# Refining a minibinder against an AlpA family transcriptional regulator

The target is an AlpA family transcriptional regulator from Pseudomonadota, possibly a single domain of the protein, and the binder is a 93-residue minibinder. All structures and outcomes here are computed predictions; none comes from an experiment.

Target sequence: MIEDRYIRIKELAVMLSIGKSTIYRLVQENKFPKQIKLTERTAVWRLSVINAWVTEKENIQTVRNPQL

Starting design: LRPGERRIERRIAADPDLAEALAGTPDLSEVIDAADSVLADEPDDREAVIYGQMIVGIDLERRGVRSESVQRRLIRIAIRELRRRRRARRAAQ

Predicted structure:
């Protein structure tokens, strides 16, 4: 089971093997969950939110392919 | 033996840290298969790689892989195989 925790951008980038600027670009494009700003300089994500987002993408990609 | 399984097994066997990390989780092939299936309709290889990294990275987190070094290397192995499969399909078109 995935244990919930807060993740800062540096740890998240390593976990997903994606650059920090790519993560922020995806957030701006609404292709990744928005961060929680704890302060003006501190942003985190909840791991459970990221897990749910990935799970939904897995299901949506499969379902959204019925063109007719 | 499926071709992707042989390539993955060889890379993991060459690194004892990776082999130990996956001892309690049987293989990487299932998450690669899932990522490849979900992303089959994505024509942009760069987008497919980004989403593949997310899918694999979260799968490893679900399995309890906590070492950043190990997780990064496992993702790299999985994405290399995903890219190979996508290239092969495009060449067959």
């Amino acid at each position: 089971m995935i244990e919930d925790r807060y993740i800062r951008i540096k740890e998240l980038a390593v976990m997903l093997s994606i650059g920090k600027s790519t993560i922020y670009r995806l957030v701006q494009e609404n292709k990744f969950p928005k961060q929680i700003k704890l302060t003006e300089r501190t942003a985190v994500w909840r791991l459970s939110v990221i897990n749910a987002w990935v799970t939904e993408k897995e299901n949506i990609q499969t379902v959204r392919n019925p063109q007719l | 033996l499926r071709p992707g399984e042989r390539r993955i097994e060889r890379r993991i066997a060459a690194d004892p840290d990776l082999a130990e990390a996956l001892a309690g989780t049987p293989d990487l092939s299932e998450v690669i298969d899932a990522a490849d299936s979900v992303l089959a309709d994505e024509p942009d290889d760069r987008e497919a790689v980004i989403y593949g990294q997310m899918i694999v990275g979260i799968d490893l987190e679900r399995r309890g892989v906590r070492s950043e070094s190990v997780q990064r290397r496992l993702i790299r192995i999985a994405i290399r195989e995903l890219r190979r499969r996508r290239r092969a399909r495009r060449a067959a078109q």

The site is largely helical. It includes target V14 through I18, where a helix runs into a loop, the region from T22 to F32, and a helical face from L47 to Q61. The starting binder, our first working design, meets it mainly through helix 4, with further contacts from helices 3 and 5.

## I58K

The prediction for I58K: probably a worse binder. Binder I58, on helix 4, rests against target L16, I50, N51 and V54, whereas the lysine variant has no reliable pose. This mostly nonpolar patch likely offers a charge little compensation for leaving water.

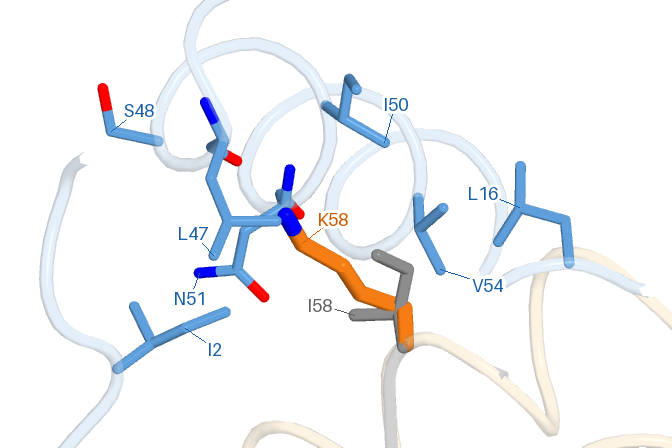
I58K overlaid on the earlier pose near target L16, I50 and V54, with the old side chain gray, the new one orange and target residues blue. These views use one predicted model apiece and draw its polar contacts as dashes; only those that persist from model to model count as bonds in the text.

## G57M, I58W and Q71L

Predicted binding deteriorates after G57M, I58W and Q71L. In the working design, G57 grazes target M15 and L16, and Q71 on helix 5 hydrogen-bonds to the M15 backbone. The variant cannot be placed confidently; crowding and loss of that bond are both plausible causes.

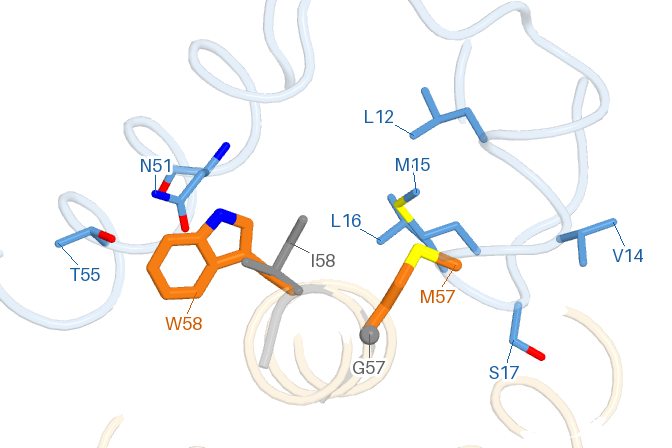
I58W and G57M overlaid on the earlier pose near target M15, L16 and N51.

## D41S, G57D, E68V and R72Q

The model suggests that D41S, G57D, E68V and R72Q leave affinity lower than before. Originally, binder E68 contacts target V14, R72 skims S17, and D41 has no steady partner. No dependable pose emerges. An aspartate beside target M15 and L16 may be costly, but its effect is not isolated.

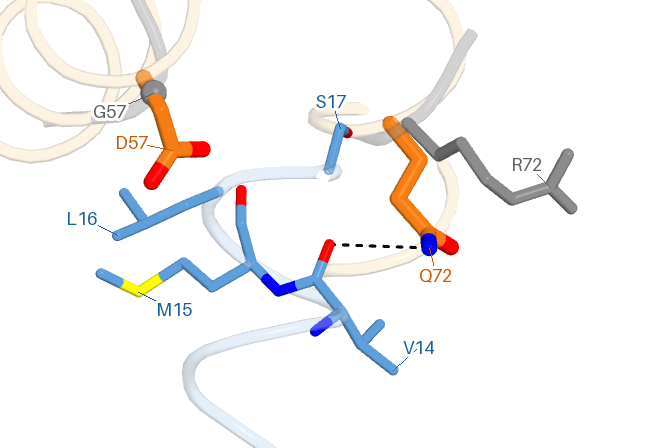
G57D and R72Q beside target V14, M15, L16 and S17.

## D41P, I58G and E68D

With D41P, I58G and E68D, the design is expected to bind worse. Its placement is uncertain. Glycine removes the side chain that meets the nonpolar patch, proline may disturb helix 3, and aspartate has less reach toward target V14.

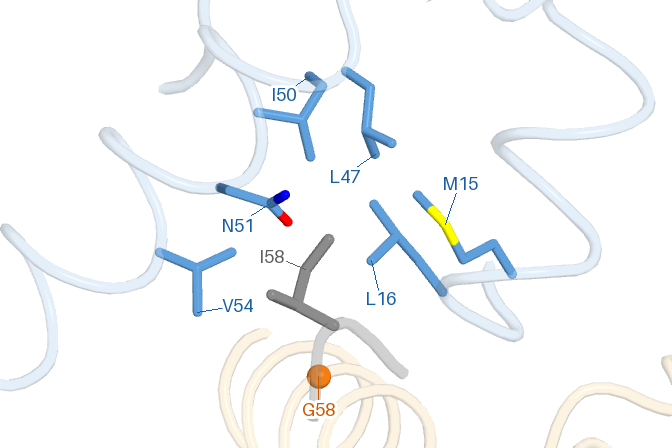
I58G with target L16, I50, N51 and V54.

## I58W

Under I58W alone, modelled binding is worse. Again no convincing pose is found. Tryptophan is hydrophobic but much bulkier than isoleucine, suggesting that room beside target I50 and V54 is limited.

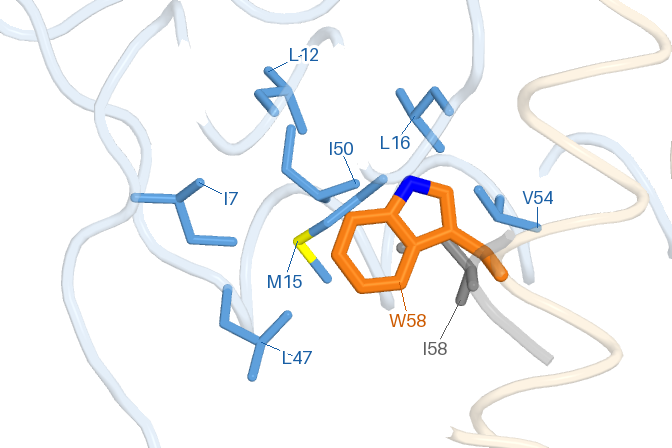
I58W among target L16, L47, I50 and V54.

## Q53H

Q53H is predicted to give a better binder. On helix 4, Q53 hydrogen-bonds to the target S17 backbone and touches I18. Histidine keeps both interactions and also lies against L16 and S17, so its flat, polar ring may fit this loop more closely. Elsewhere, binder E47 gains a salt bridge with target K31, and binder I50 reaches target L26. Q53H enters the working design.

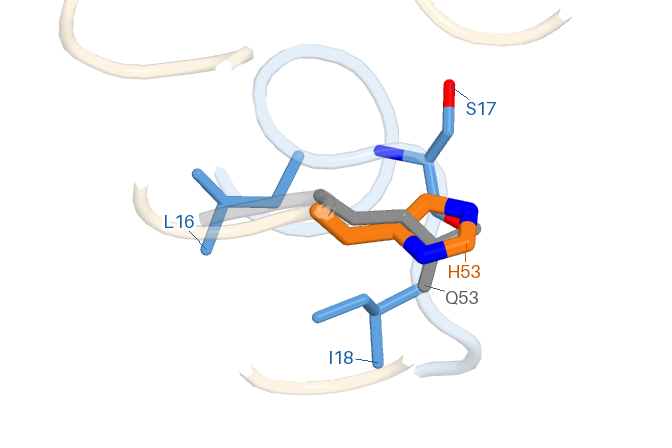
Q53H beside target L16, S17 and I18.

## D41E, I58V and R83K

Computed binding remains comparable after D41E, I58V and R83K. Binder E41 reaches target Q61, V58 keeps target N51 and V54 but loses L16 and I50, and K83 makes no lasting contact. Gains and losses may cancel, and the variant is set aside.

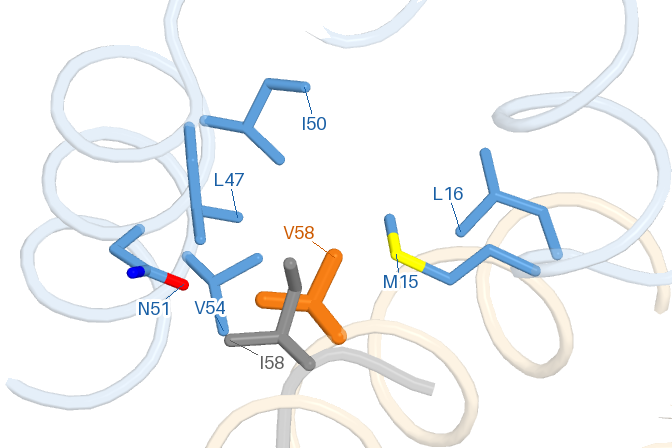
I58V with target L16, I50, N51 and V54.

## D41E, I50L, I58V and E61M

The model puts affinity higher with D41E, I50L, I58V and E61M. Binder E41 has no steady contact, L50 keeps target T22 but loses L26, and V58 holds target I50, N51 and V54. Binder M61 stays against target M15, giving up L47 and the salt bridge with R5. These contacts, mostly losses, do not explain the gain. All four changes are carried forward.

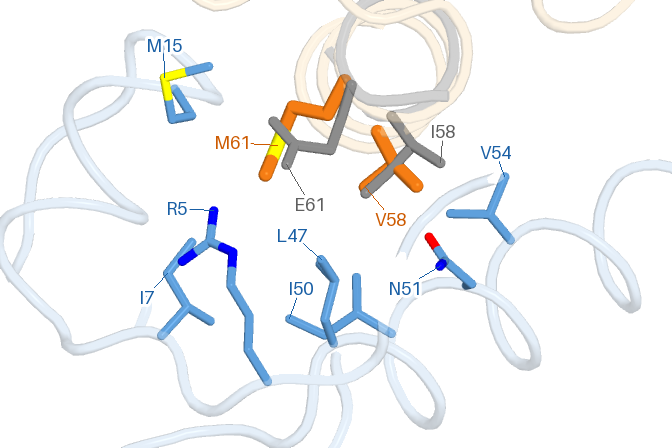
I58V and E61M near target R5, M15, L47 and V54.

## E47Y, L50K and I55Y

As for E47Y, L50K and I55Y, predicted binding ends up far worse. These helix 4 changes remove E47's salt bridges with target R25 and K31, put a charge where L50 meets target T22, and add bulk where I55 meets target V54 and E58. Any could contribute, and there is no trustworthy pose to inspect.

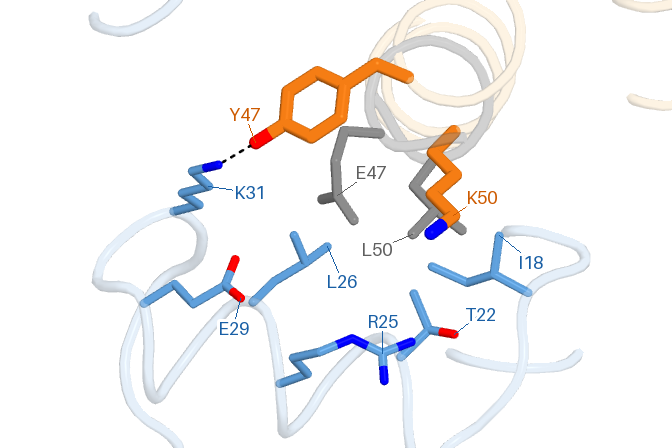
E47Y and L50K near target T22, R25 and K31.

## V58A

Under V58A, computed binding is worse. Valine sits against target I50, N51 and V54, which alanine only brushes. Together with the tryptophan result, this suggests that binder position 58 needs a medium-sized side chain.

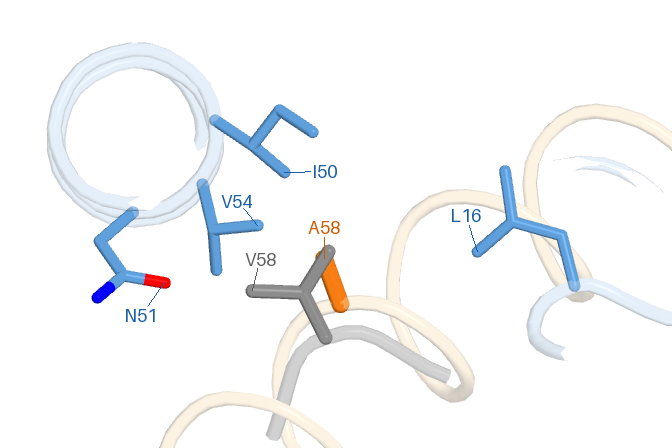
V58A facing target L16, I50, N51 and V54.

## I75R

The forecast for I75R: probably a far worse binder. On helix 5, I75 covers target L16 and S17. Arginine loses L16 and bonds to the M15 backbone, while binder H53 and Q71 lose their hydrogen bonds to the target backbone. The new bond apparently comes at the expense of a better arrangement.

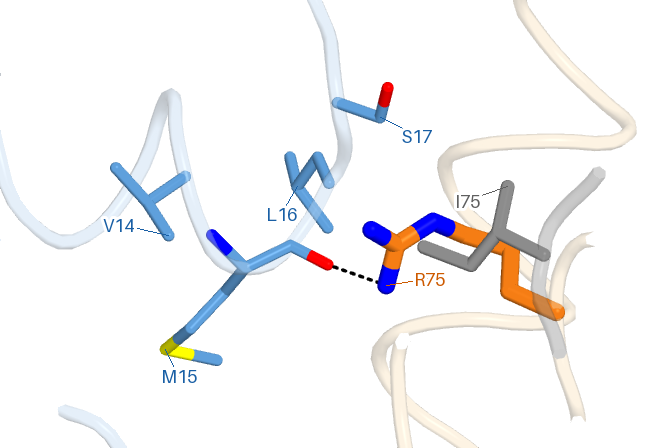
I75R beside target M15, L16 and S17.

## Q71L

Modelled binding deteriorates sharply after Q71L. Binder Q71 both touches target M15 and bonds to its backbone. Leucine's side chain cannot make that bond, and the variant has no reliable pose, which points to the glutamine amide as an anchor.

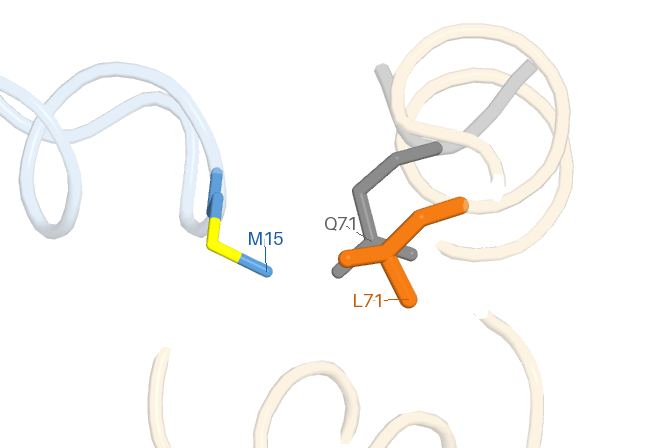
Q71L beside target M15.

## R62E

The model suggests that R62E leaves affinity far lower. On helix 4, R62 hydrogen-bonds to target T55 and the N51 backbone. Glutamate loses both bonds and lies against target L47 and N51, where its negative charge is probably poorly accommodated.

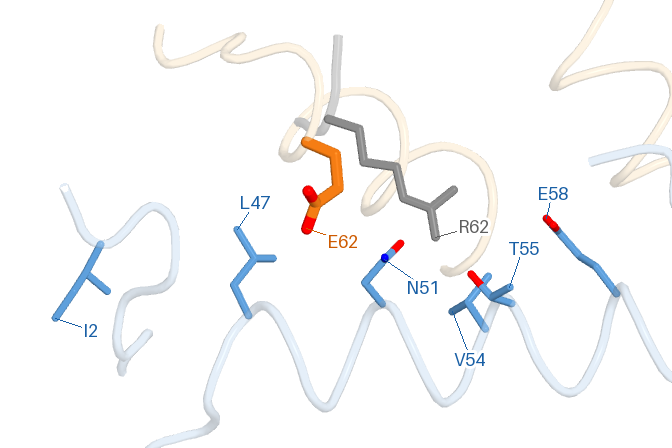
R62E near target L47, N51 and T55.

## E47N

With E47N, the design is expected to bind worse. Binder E47 forms salt bridges with target R25 and K31, whereas the shorter, neutral asparagine scarcely reaches K31. That loss seems to outweigh any relief from repulsion by target E29.

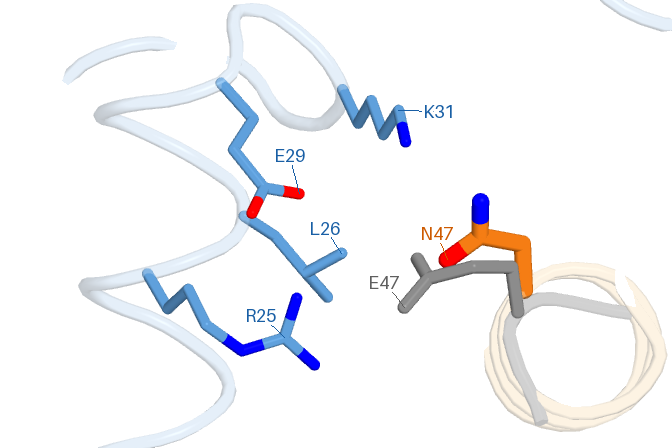
E47N with target R25, E29 and K31.

## R62M

Under R62M, predicted binding is better. Like glutamate, methionine gives up arginine's hydrogen bonds and settles against target L47 and N51. The same partners thus accompany opposite outcomes, suggesting that a flexible nonpolar chain suits the surface around L47 better than a charged one. R62M joins the working design.

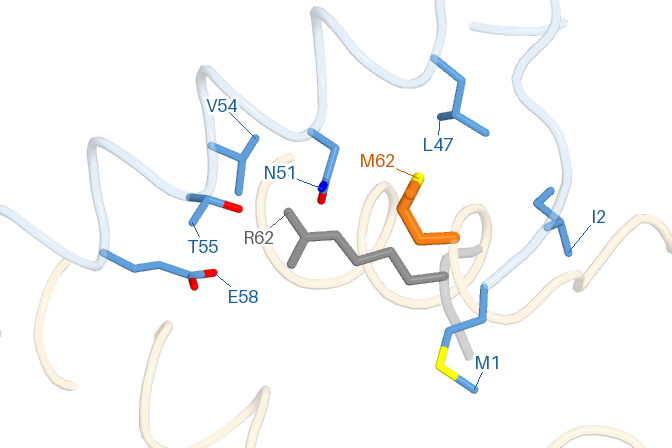
R62M near target L47, N51 and T55.

## I55E, M62H and R66E

I55E, M62H and R66E are predicted to make a far worse binder. The variant has no well-defined placement. Reversing the charge of binder loop residue R66 might ease repulsion from target R5, but I55E puts an acid beside target V54 and E58, and M62H adds polarity near L47. Their effects cannot be separated.

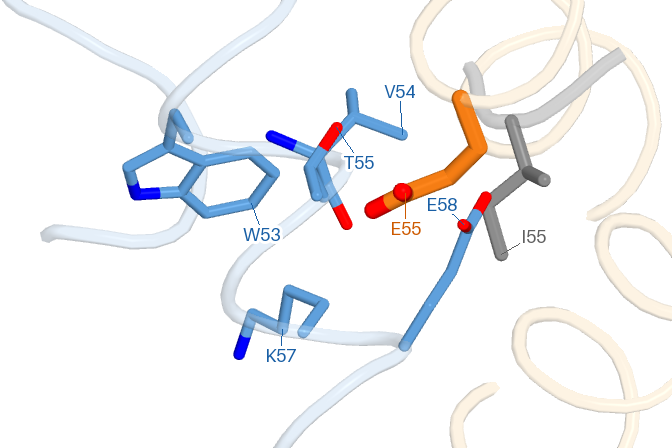
I55E overlaid on the earlier pose near target V54, K57 and E58.

## E30G, E47Q and L60F

Computed binding improves after E30G, E47Q and L60F. Binder positions 30 and 60 have no steady target contact before or after, and Q47 trades the salt bridges for glancing contact with target R25, L26 and K31. Elsewhere, binder V38 gains target K57 and binder M54 regains target L26. The contacts do not clearly explain the improvement, though the salt bridges appear dispensable in this combination. All three changes are kept.

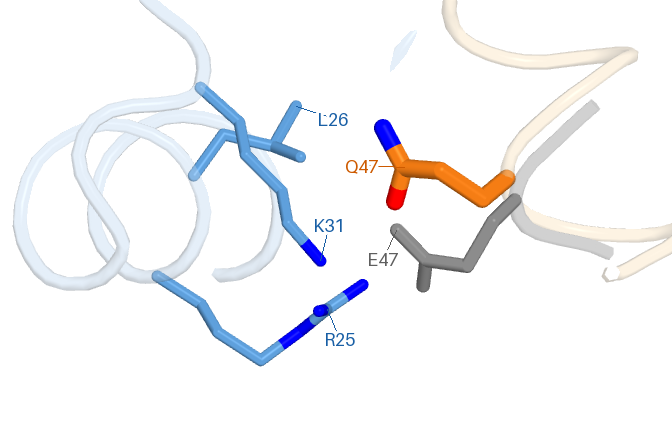
E47Q with target R25, L26 and K31.

## The resulting design

This last variant is the best overall and is predicted to bind far better than the start. It carries E30G, D41E, E47Q, I50L, Q53H, I58V, L60F, E61M and R62M.

Final design: LRPGERRIERRIAADPDLAEALAGTPDLSGVIDAADSVLAEEPDDRQAVLYGHMIVGVDFMMRGVRSESVQRRLIRIAIRELRRRRRARRAAQ

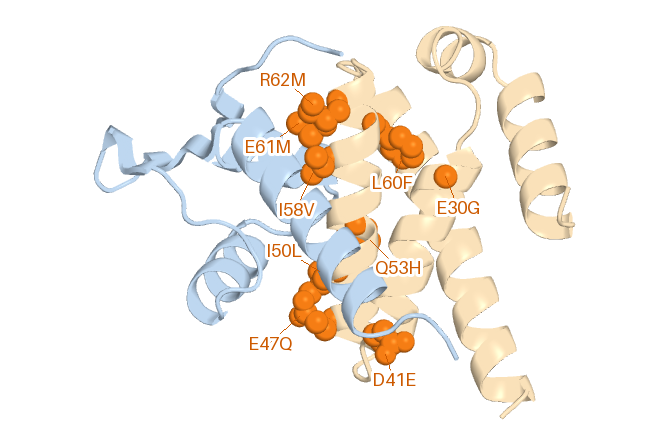
The final complex, with the target pale blue, the binder pale orange and side chains that differ from the start as orange spheres.

## What this target wants from a binder

The predictions favor a nonpolar face on binder helix 4. Position 58 suits valine or isoleucine against target I50 and V54, and position 62 suits methionine against L47. Binder L50, M54, I55 and M61 extend this face, although none is tested alone.

They also favor hydrogen bonds to the target backbone from M15 to S17, supplied by binder H53 and Q71, with nonpolar I75 alongside.

The changes to avoid, by these predictions, are lysine, tryptophan or alanine at binder position 58, glutamate at 62, leucine at 71 and arginine at 75. Position 47 is less settled: asparagine alone falls behind glutamate, while glutamine is accepted in combination with other changes.